# Side-chain swaps in a minibinder against carbonic anhydrase

The target was a carbonic anhydrase from Actinomycetes.

Target sequence: MTVTGELLKRNQVHAEHHPRRASSMVPSLQTVLITCCDHRVDPAHVLGLRLDEAVVIRNEGGRVTPDVLRTLTTLATVALVENLDLDIEIIVMHHTDCGTSRLARPEHAALAAQIFGVSEDELDAKHLTDPVAAVRADLHLLRNTPLIPTDMRLAGLVYDVETGTVDRVEEK

Starting binder sequence: GIRYTYTLKKLKEFKDSEDSPLTQTLYEMILAGKTYTLLLVVNEKEGKIKQAWHVWDENGELIAFLKEFSQVVKYLEKLQ

Computed backbone of the complex, before any changes:
Amino acid sequence: MTVTGELLKRNQVHAEHHPRRASSMVPSLQTVLITCCDHRVDPAHVLGLRLDEAVVIRNEGGRVTPDVLRTLTTLATVALVENLDLDIEIIVMHHTDCGTSRLARPEHAALAAQIFGVSEDELDAKHLTDPVAAVRADLHLLRNTPLIPTDMRLAGLVYDVETGTVDRVEEK
Amino acid sequence: GIRYTYTLKKLKEFKDSEDSPLTQTLYEMILAGKTYTLLLVVNEKEGKIKQAWHVWDENGELIAFLKEFSQVVKYLEKLQ
Repeated sequence: MTVTGELLKRNQVHAEHHPRRASSMVPSLQTVLITCCDHRVDPAHVLGLRLDEAVVIRNEGGRVTPDVLRTLTTLATVALVENLDLDIEIIVMHHTDCGTSRLARPEHAALAAQIFGVSEDELDAKHLTDPVAAVRADLHLLRNTPLIPTDMRLAGLVYDVETGTVDRVEEK
Repeated sequence: GIRYTYTLKKLKEFKDSEDSPLTQTLYEMILAGKTYTLLLVVNEKEGKIKQAWHVWDENGELIAFLKEFSQVVKYLEKLQ
């Protein structure tokens, strides 16, 4: 049996219990969560998020990248086109054992700069080994970008993979 | 801040039907010798008006998503 075959088998069980009514386009918590794609930090597991509660965007490191910003503007445009009245919160959640921190070593600086599309001097501003500082940097970016609507609520979180604890990070 | 003169030229307006609440209008803007592409999306439904300006630079990168045109001008002036 393949992994794909096993997942399709699991989907058959899901489909038997799936409600036969249309879901809302608006997540019930009116929330967008940006977090790492690391298999250990699945929001349904670590935050108890249920189906239909939040939009979840995942990438390497859970960072607010240009692609994340474009996703946010696309979602905002869809809300505009559909004439939706939304009171959205954007949550950035990093974790304590991000694989991208392995690229923070000095011997990898040139490689890391190429991968992240920045100069070696700009790598320090990404805070690859400090998830609290990284969350703060990304919240600052969201607060100041012209790519998302103003007056969005923002929150920052750090998940500790060793303890299972999520802590809130205050904006500076 | 430094103020700039600009030109704003309507290129095309899209509306699915005369009764559609949704209008999209494409503009070319020249400010400080640089060319920007602007798209204004307006939804007017049930007494509510929602709008946003999308701004692309000369490289085709989306650089702003802003509610009011005055915010677009202010932001582009800041970039100079």

Every structure and every effect on binding described here was predicted by computation, not measured.

## 1. H54->S

H54->S, on binder strand 4, was strongly disfavored by the calculation, so the starting design remained the running best. The histidine had hydrogen-bonded to T77 on a target helix. With serine, the binder could not be placed reliably on the target, which left it unclear whether losing that bond was the cause.

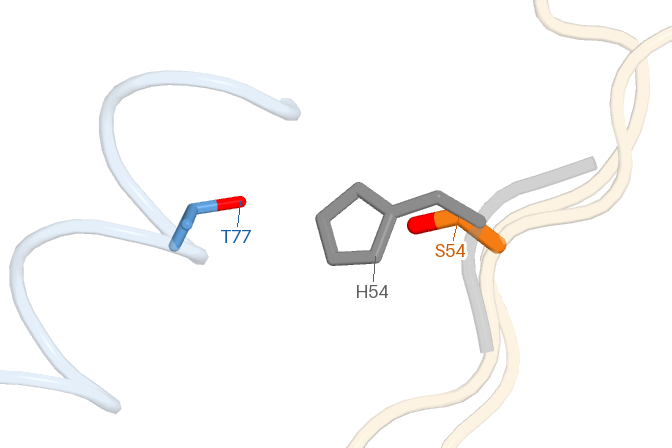
H54->S beside target T77, with the old side chain in gray, the new one in orange and the target in blue. Here and below, any dashes link polar atoms that lie close in one sampled model; the text follows the consensus of the predictions, so the two can differ.

## 2. Q51->M

Predicted binding was essentially unchanged by Q51->M, also on strand 4, and the swap was not kept. Both the polar glutamine and the hydrophobic methionine only grazed target L80. A salt bridge appeared elsewhere, between binder E61 and target R70, without any net benefit.

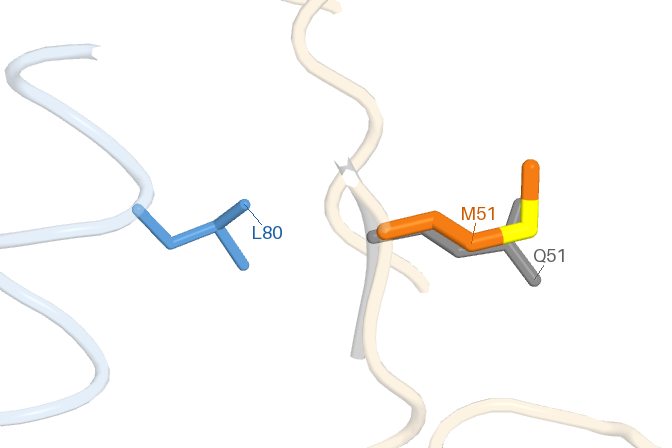
Q51->M, shown with target L80.

## 3. K12->E

K12->E, on strand 1, was predicted to improve binding, and this variant became the running best. Neither side chain made lasting contact with the target, so the contacts offered no explanation. Replacing a positive charge with a negative one may have suited the binder's own fold or its overall electrostatics.

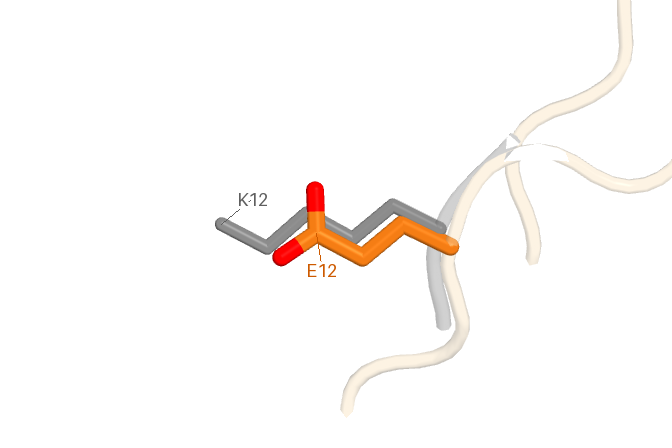
K12->E, with no target residue near enough to draw.

## 4. D16->P

The calculation disfavored D16->P, and it was dropped. This binder loop position had no persistent target contact in either form. Elsewhere, binder K50 lost its hydrogen bond to target N83 and settled against target L84, though that shift need not have caused the decline. Proline restricts the backbone and lacks an amide hydrogen, so it may have fitted the loop poorly.

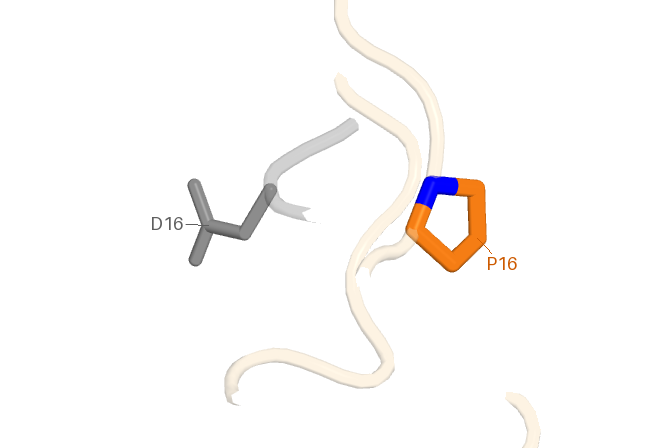
D16->P, with the old binder overlaid on the new pose and no target residue close enough to show.

## 5. H54->T

H54->T was expected to leave affinity about the same, and the running best kept its histidine. Threonine gave up the hydrogen bond to target T77 and found no steady partner. Binder K50 also lost its bond to target N83, while binder L62 and A64 came away from target T73 and P146, respectively.

In return, binder N43 and K48 formed new hydrogen bonds with target N83, which may have offset the losses. The T77 bond thus appeared dispensable. Threonine's branched side chain suits a β-strand better than serine does, a possible reason why these similar residues fared so differently.

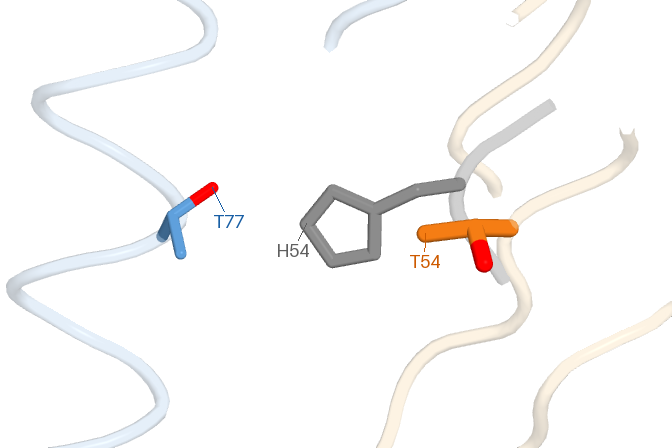
H54->T, shown with target T77.

## 6. K50->Y

A large reduction in affinity was expected from K50->Y, on strand 4, so lysine stayed. It had engaged a target loop through a hydrogen bond to N83 and a salt bridge to D85. Tyrosine made neither and lay against target L80 instead. New hydrogen bonds from binder N43 and K45 to target N83 did not compensate, and binder F65 lost contact with target P149. The likeliest cost was removing a positive charge beside the acidic D85.

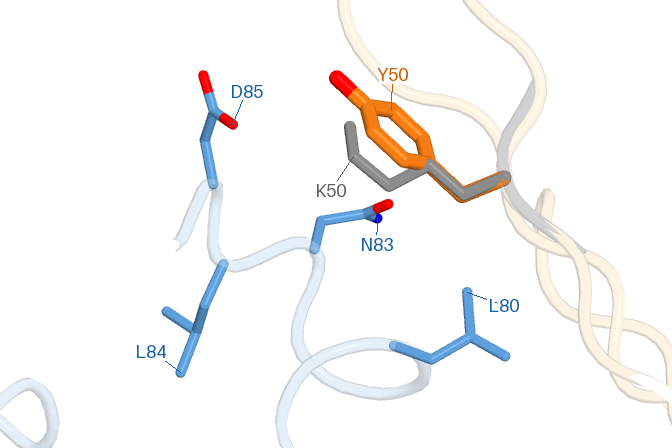
K50->Y among target L80, N83, L84 and D85.

## 7. I63->Y

I63->Y, on strand 5, was predicted to impair binding severely and was discarded. Isoleucine had only brushed target P146 and L147, yet the tyrosine variant yielded no trustworthy arrangement of the complex. Isoleucine may have mattered mainly for shaping its strand, which also carried F65, a binder residue joined to target P146 by a backbone-to-backbone hydrogen bond.

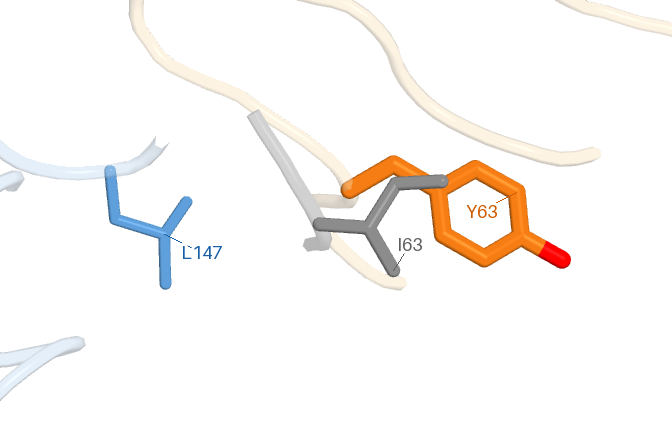
I63->Y, shown with target L147.

## 8. K45->R

The calculation was indifferent to K45->R, on strand 3, and the running best stood. Arginine preserved the positive charge and rested against target N83 just as lysine had. Binder N43 stopped packing against that same residue, at no apparent cost.

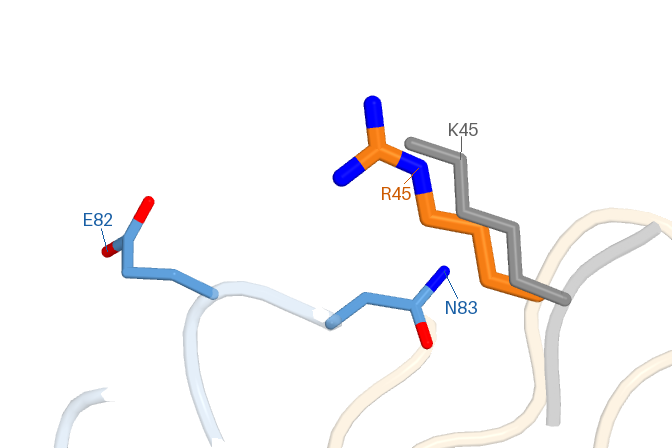
K45->R near target E82 and N83.

## 9. I63->F

I63->F was heavily disfavored by the calculation and was set aside. As with tyrosine, no dependable bound structure emerged to compare with isoleucine's glancing contacts at target P146 and L147. Since phenylalanine has no hydroxyl, the shared problem was probably the bulky ring or the loss of isoleucine's branched shape.

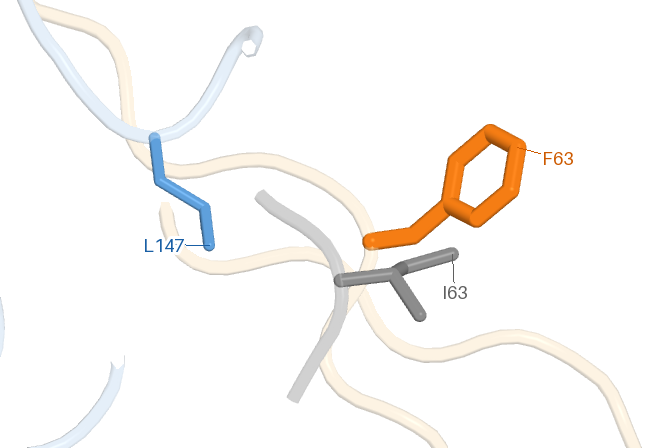
I63->F, shown with target L147.

## 10. E44->D

E44->D, on strand 3, was expected to enhance affinity, and it joined K12->E in the running best. Neither acidic side chain held a stable contact with the target, but nearby residues shifted. Binder N43 gained a hydrogen bond to target N83, and so did the backbone of binder K48. Binder K50 traded its own bond to N83 for packing against target L84.

The shorter side chain may have helped this region settle against the target loop. Similar bonds had appeared with H54->T without a net gain, however, so that explanation remained tentative.

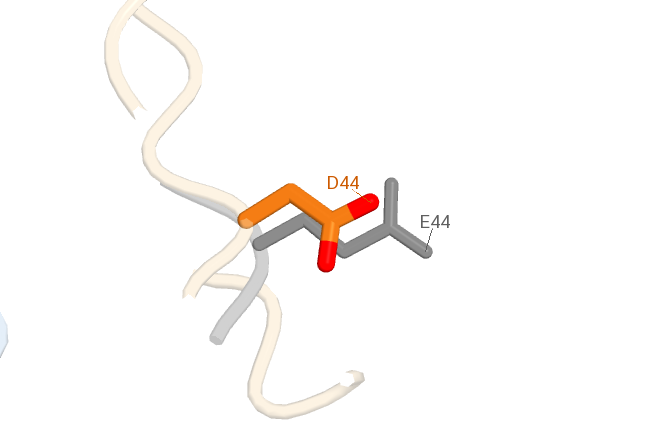
E44->D, with no target residue within drawing range.

## 11. A64->I

Binding was predicted to be greatly impaired by A64->I, on strand 5, and alanine was retained. Its methyl group had sat against target P146, whereas the larger isoleucine only skimmed P146 and L147. More hydrophobic bulk gave poorer contact, suggesting that a small residue let the strand approach this target loop closely.

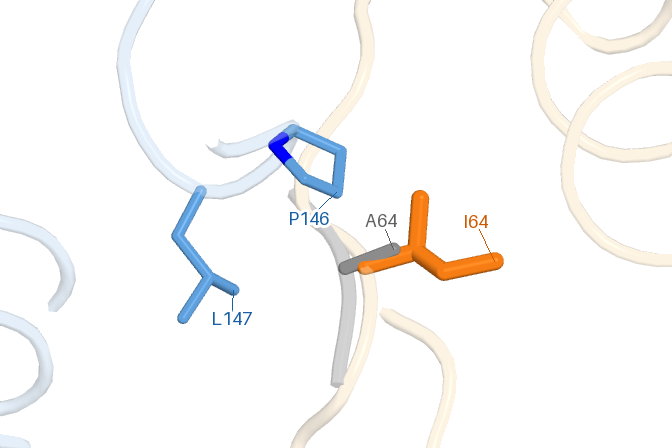
A64->I beside target P146 and L147.

## 12. L62->V

The calculation strongly disfavored L62->V, in the binder loop before strand 5, and it was not carried forward. Leucine had nestled against target T73 and L147, while valine met target R70 instead. Binder K50 also picked up contact with target L80. Because the T73 contact had been lost harmlessly with H54->T, the shorter valine's failure to reach the hydrophobic L147 seemed the more plausible cause.

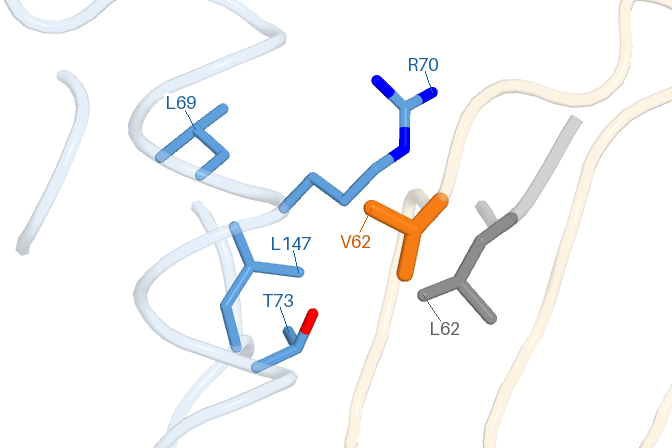
L62->V among target L69, R70, T73 and L147.

## 13. V41->W

V41->W, on strand 3, was favored by the calculation and was added to the running best. Valine had reached only target L80, but tryptophan spread across T77, L80 and V81 on the target helix. Its broad ring probably covered this largely nonpolar patch more completely.

The surrounding interface filled in too: binder A52 met target P149, binder H54 packed against target T77, and binder F65 reached target L80. Binder L62 let go of target T73 but kept L147.

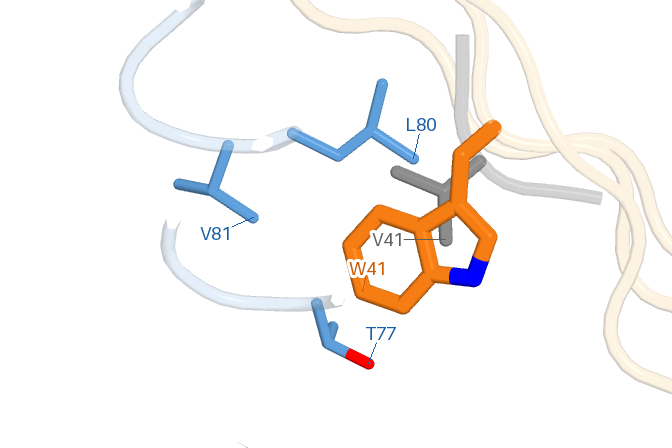
V41->W, shown with target T77, L80 and V81.

## 14. H54->Y

H54->Y was expected to reduce affinity sharply, leaving the running best as it was. Tyrosine preserved both the hydrogen bond and the packing with target T77. The losses lay elsewhere: binder A52 parted from target P149, and binder F65 from target T77 and L80. The larger ring may have crowded its neighbors out of position. Taken with the threonine result, this suggested that fit mattered more here than the T77 bond.

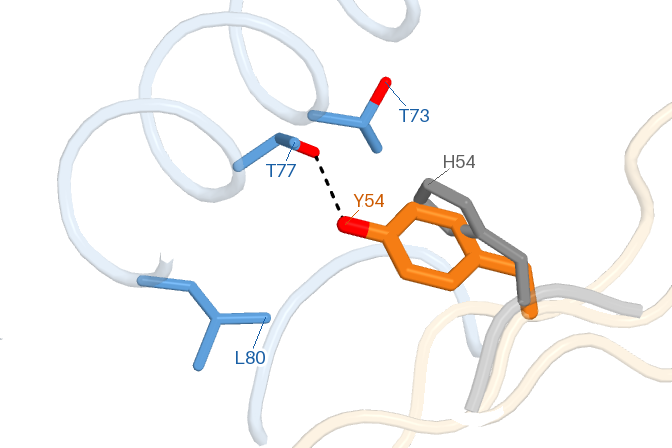
H54->Y near target T73, T77 and L80.

## 15. N43->H

N43->H, on strand 3, was predicted to impair binding substantially and was rejected. Asparagine had hydrogen-bonded to the backbone of target L80 and V81, and to target N83 through both its side chain and its backbone. Histidine leaned on V81 and N83 but kept only the bond to V81.

Nearby, binder K48 gained packing against target N83 as binder K45 lost it, and binder K50 exchanged packing with target L84 for a bond to its backbone. Asparagine's compact amide probably matched the end of the target helix in a way the ring could not.

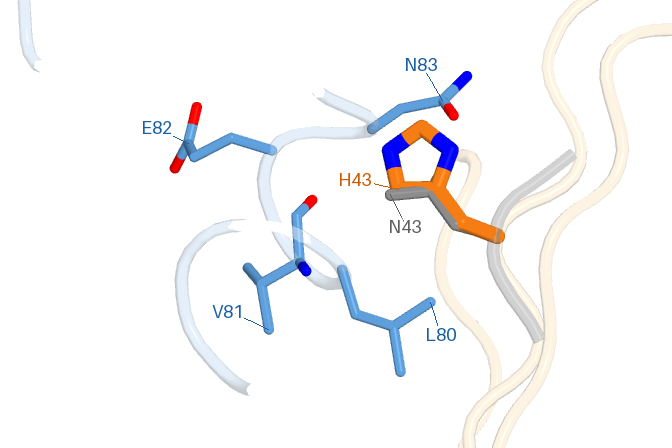
N43->H beside target L80, V81, E82 and N83.

## The resulting design

The overall best design was K12->E/E44->D/V41->W, which the calculation favored over the start by a wide margin. Its interface was modelled with confidence.

Final binder sequence: GIRYTYTLKKLEEFKDSEDSPLTQTLYEMILAGKTYTLLLWVNDKEGKIKQAWHVWDENGELIAFLKEFSQVVKYLEKLQ

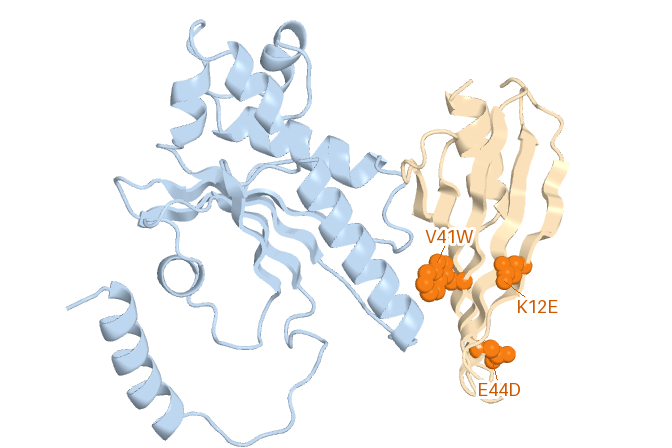
The whole final complex, with the target in pale blue, the binder in pale orange and the side chains that differ from the start as orange spheres.

## What this target wanted from a binder

Along the target helix from T73 to V81, the predictions favored broad hydrophobic cover from binder W41 and F65, supported by L22. Binder position 54 accepted histidine or threonine, while serine and tyrosine were strongly disfavored.

At the end of that helix and the target's N83 to D85 loop, they favored polar partners: asparagine at binder position 43 for hydrogen bonding, and positive charge from K48 and K50 facing D85. Histidine at 43 and tyrosine at 50 were swaps to avoid.

At the target's P146 to P149 loop, the modelled interface rested on binder F65's backbone bond and on packing from binder A52, L62, F65, L66, K67 and Y75. The predictions favored leucine's reach at 62, isoleucine over aromatics at 63, and the small alanine over isoleucine at 64.

Away from direct contact, they preferred glutamate at binder position 12 and aspartate at 44, and disfavored proline at 16. Extra bulk was favored only at position 41, where it extended the packing across the target helix.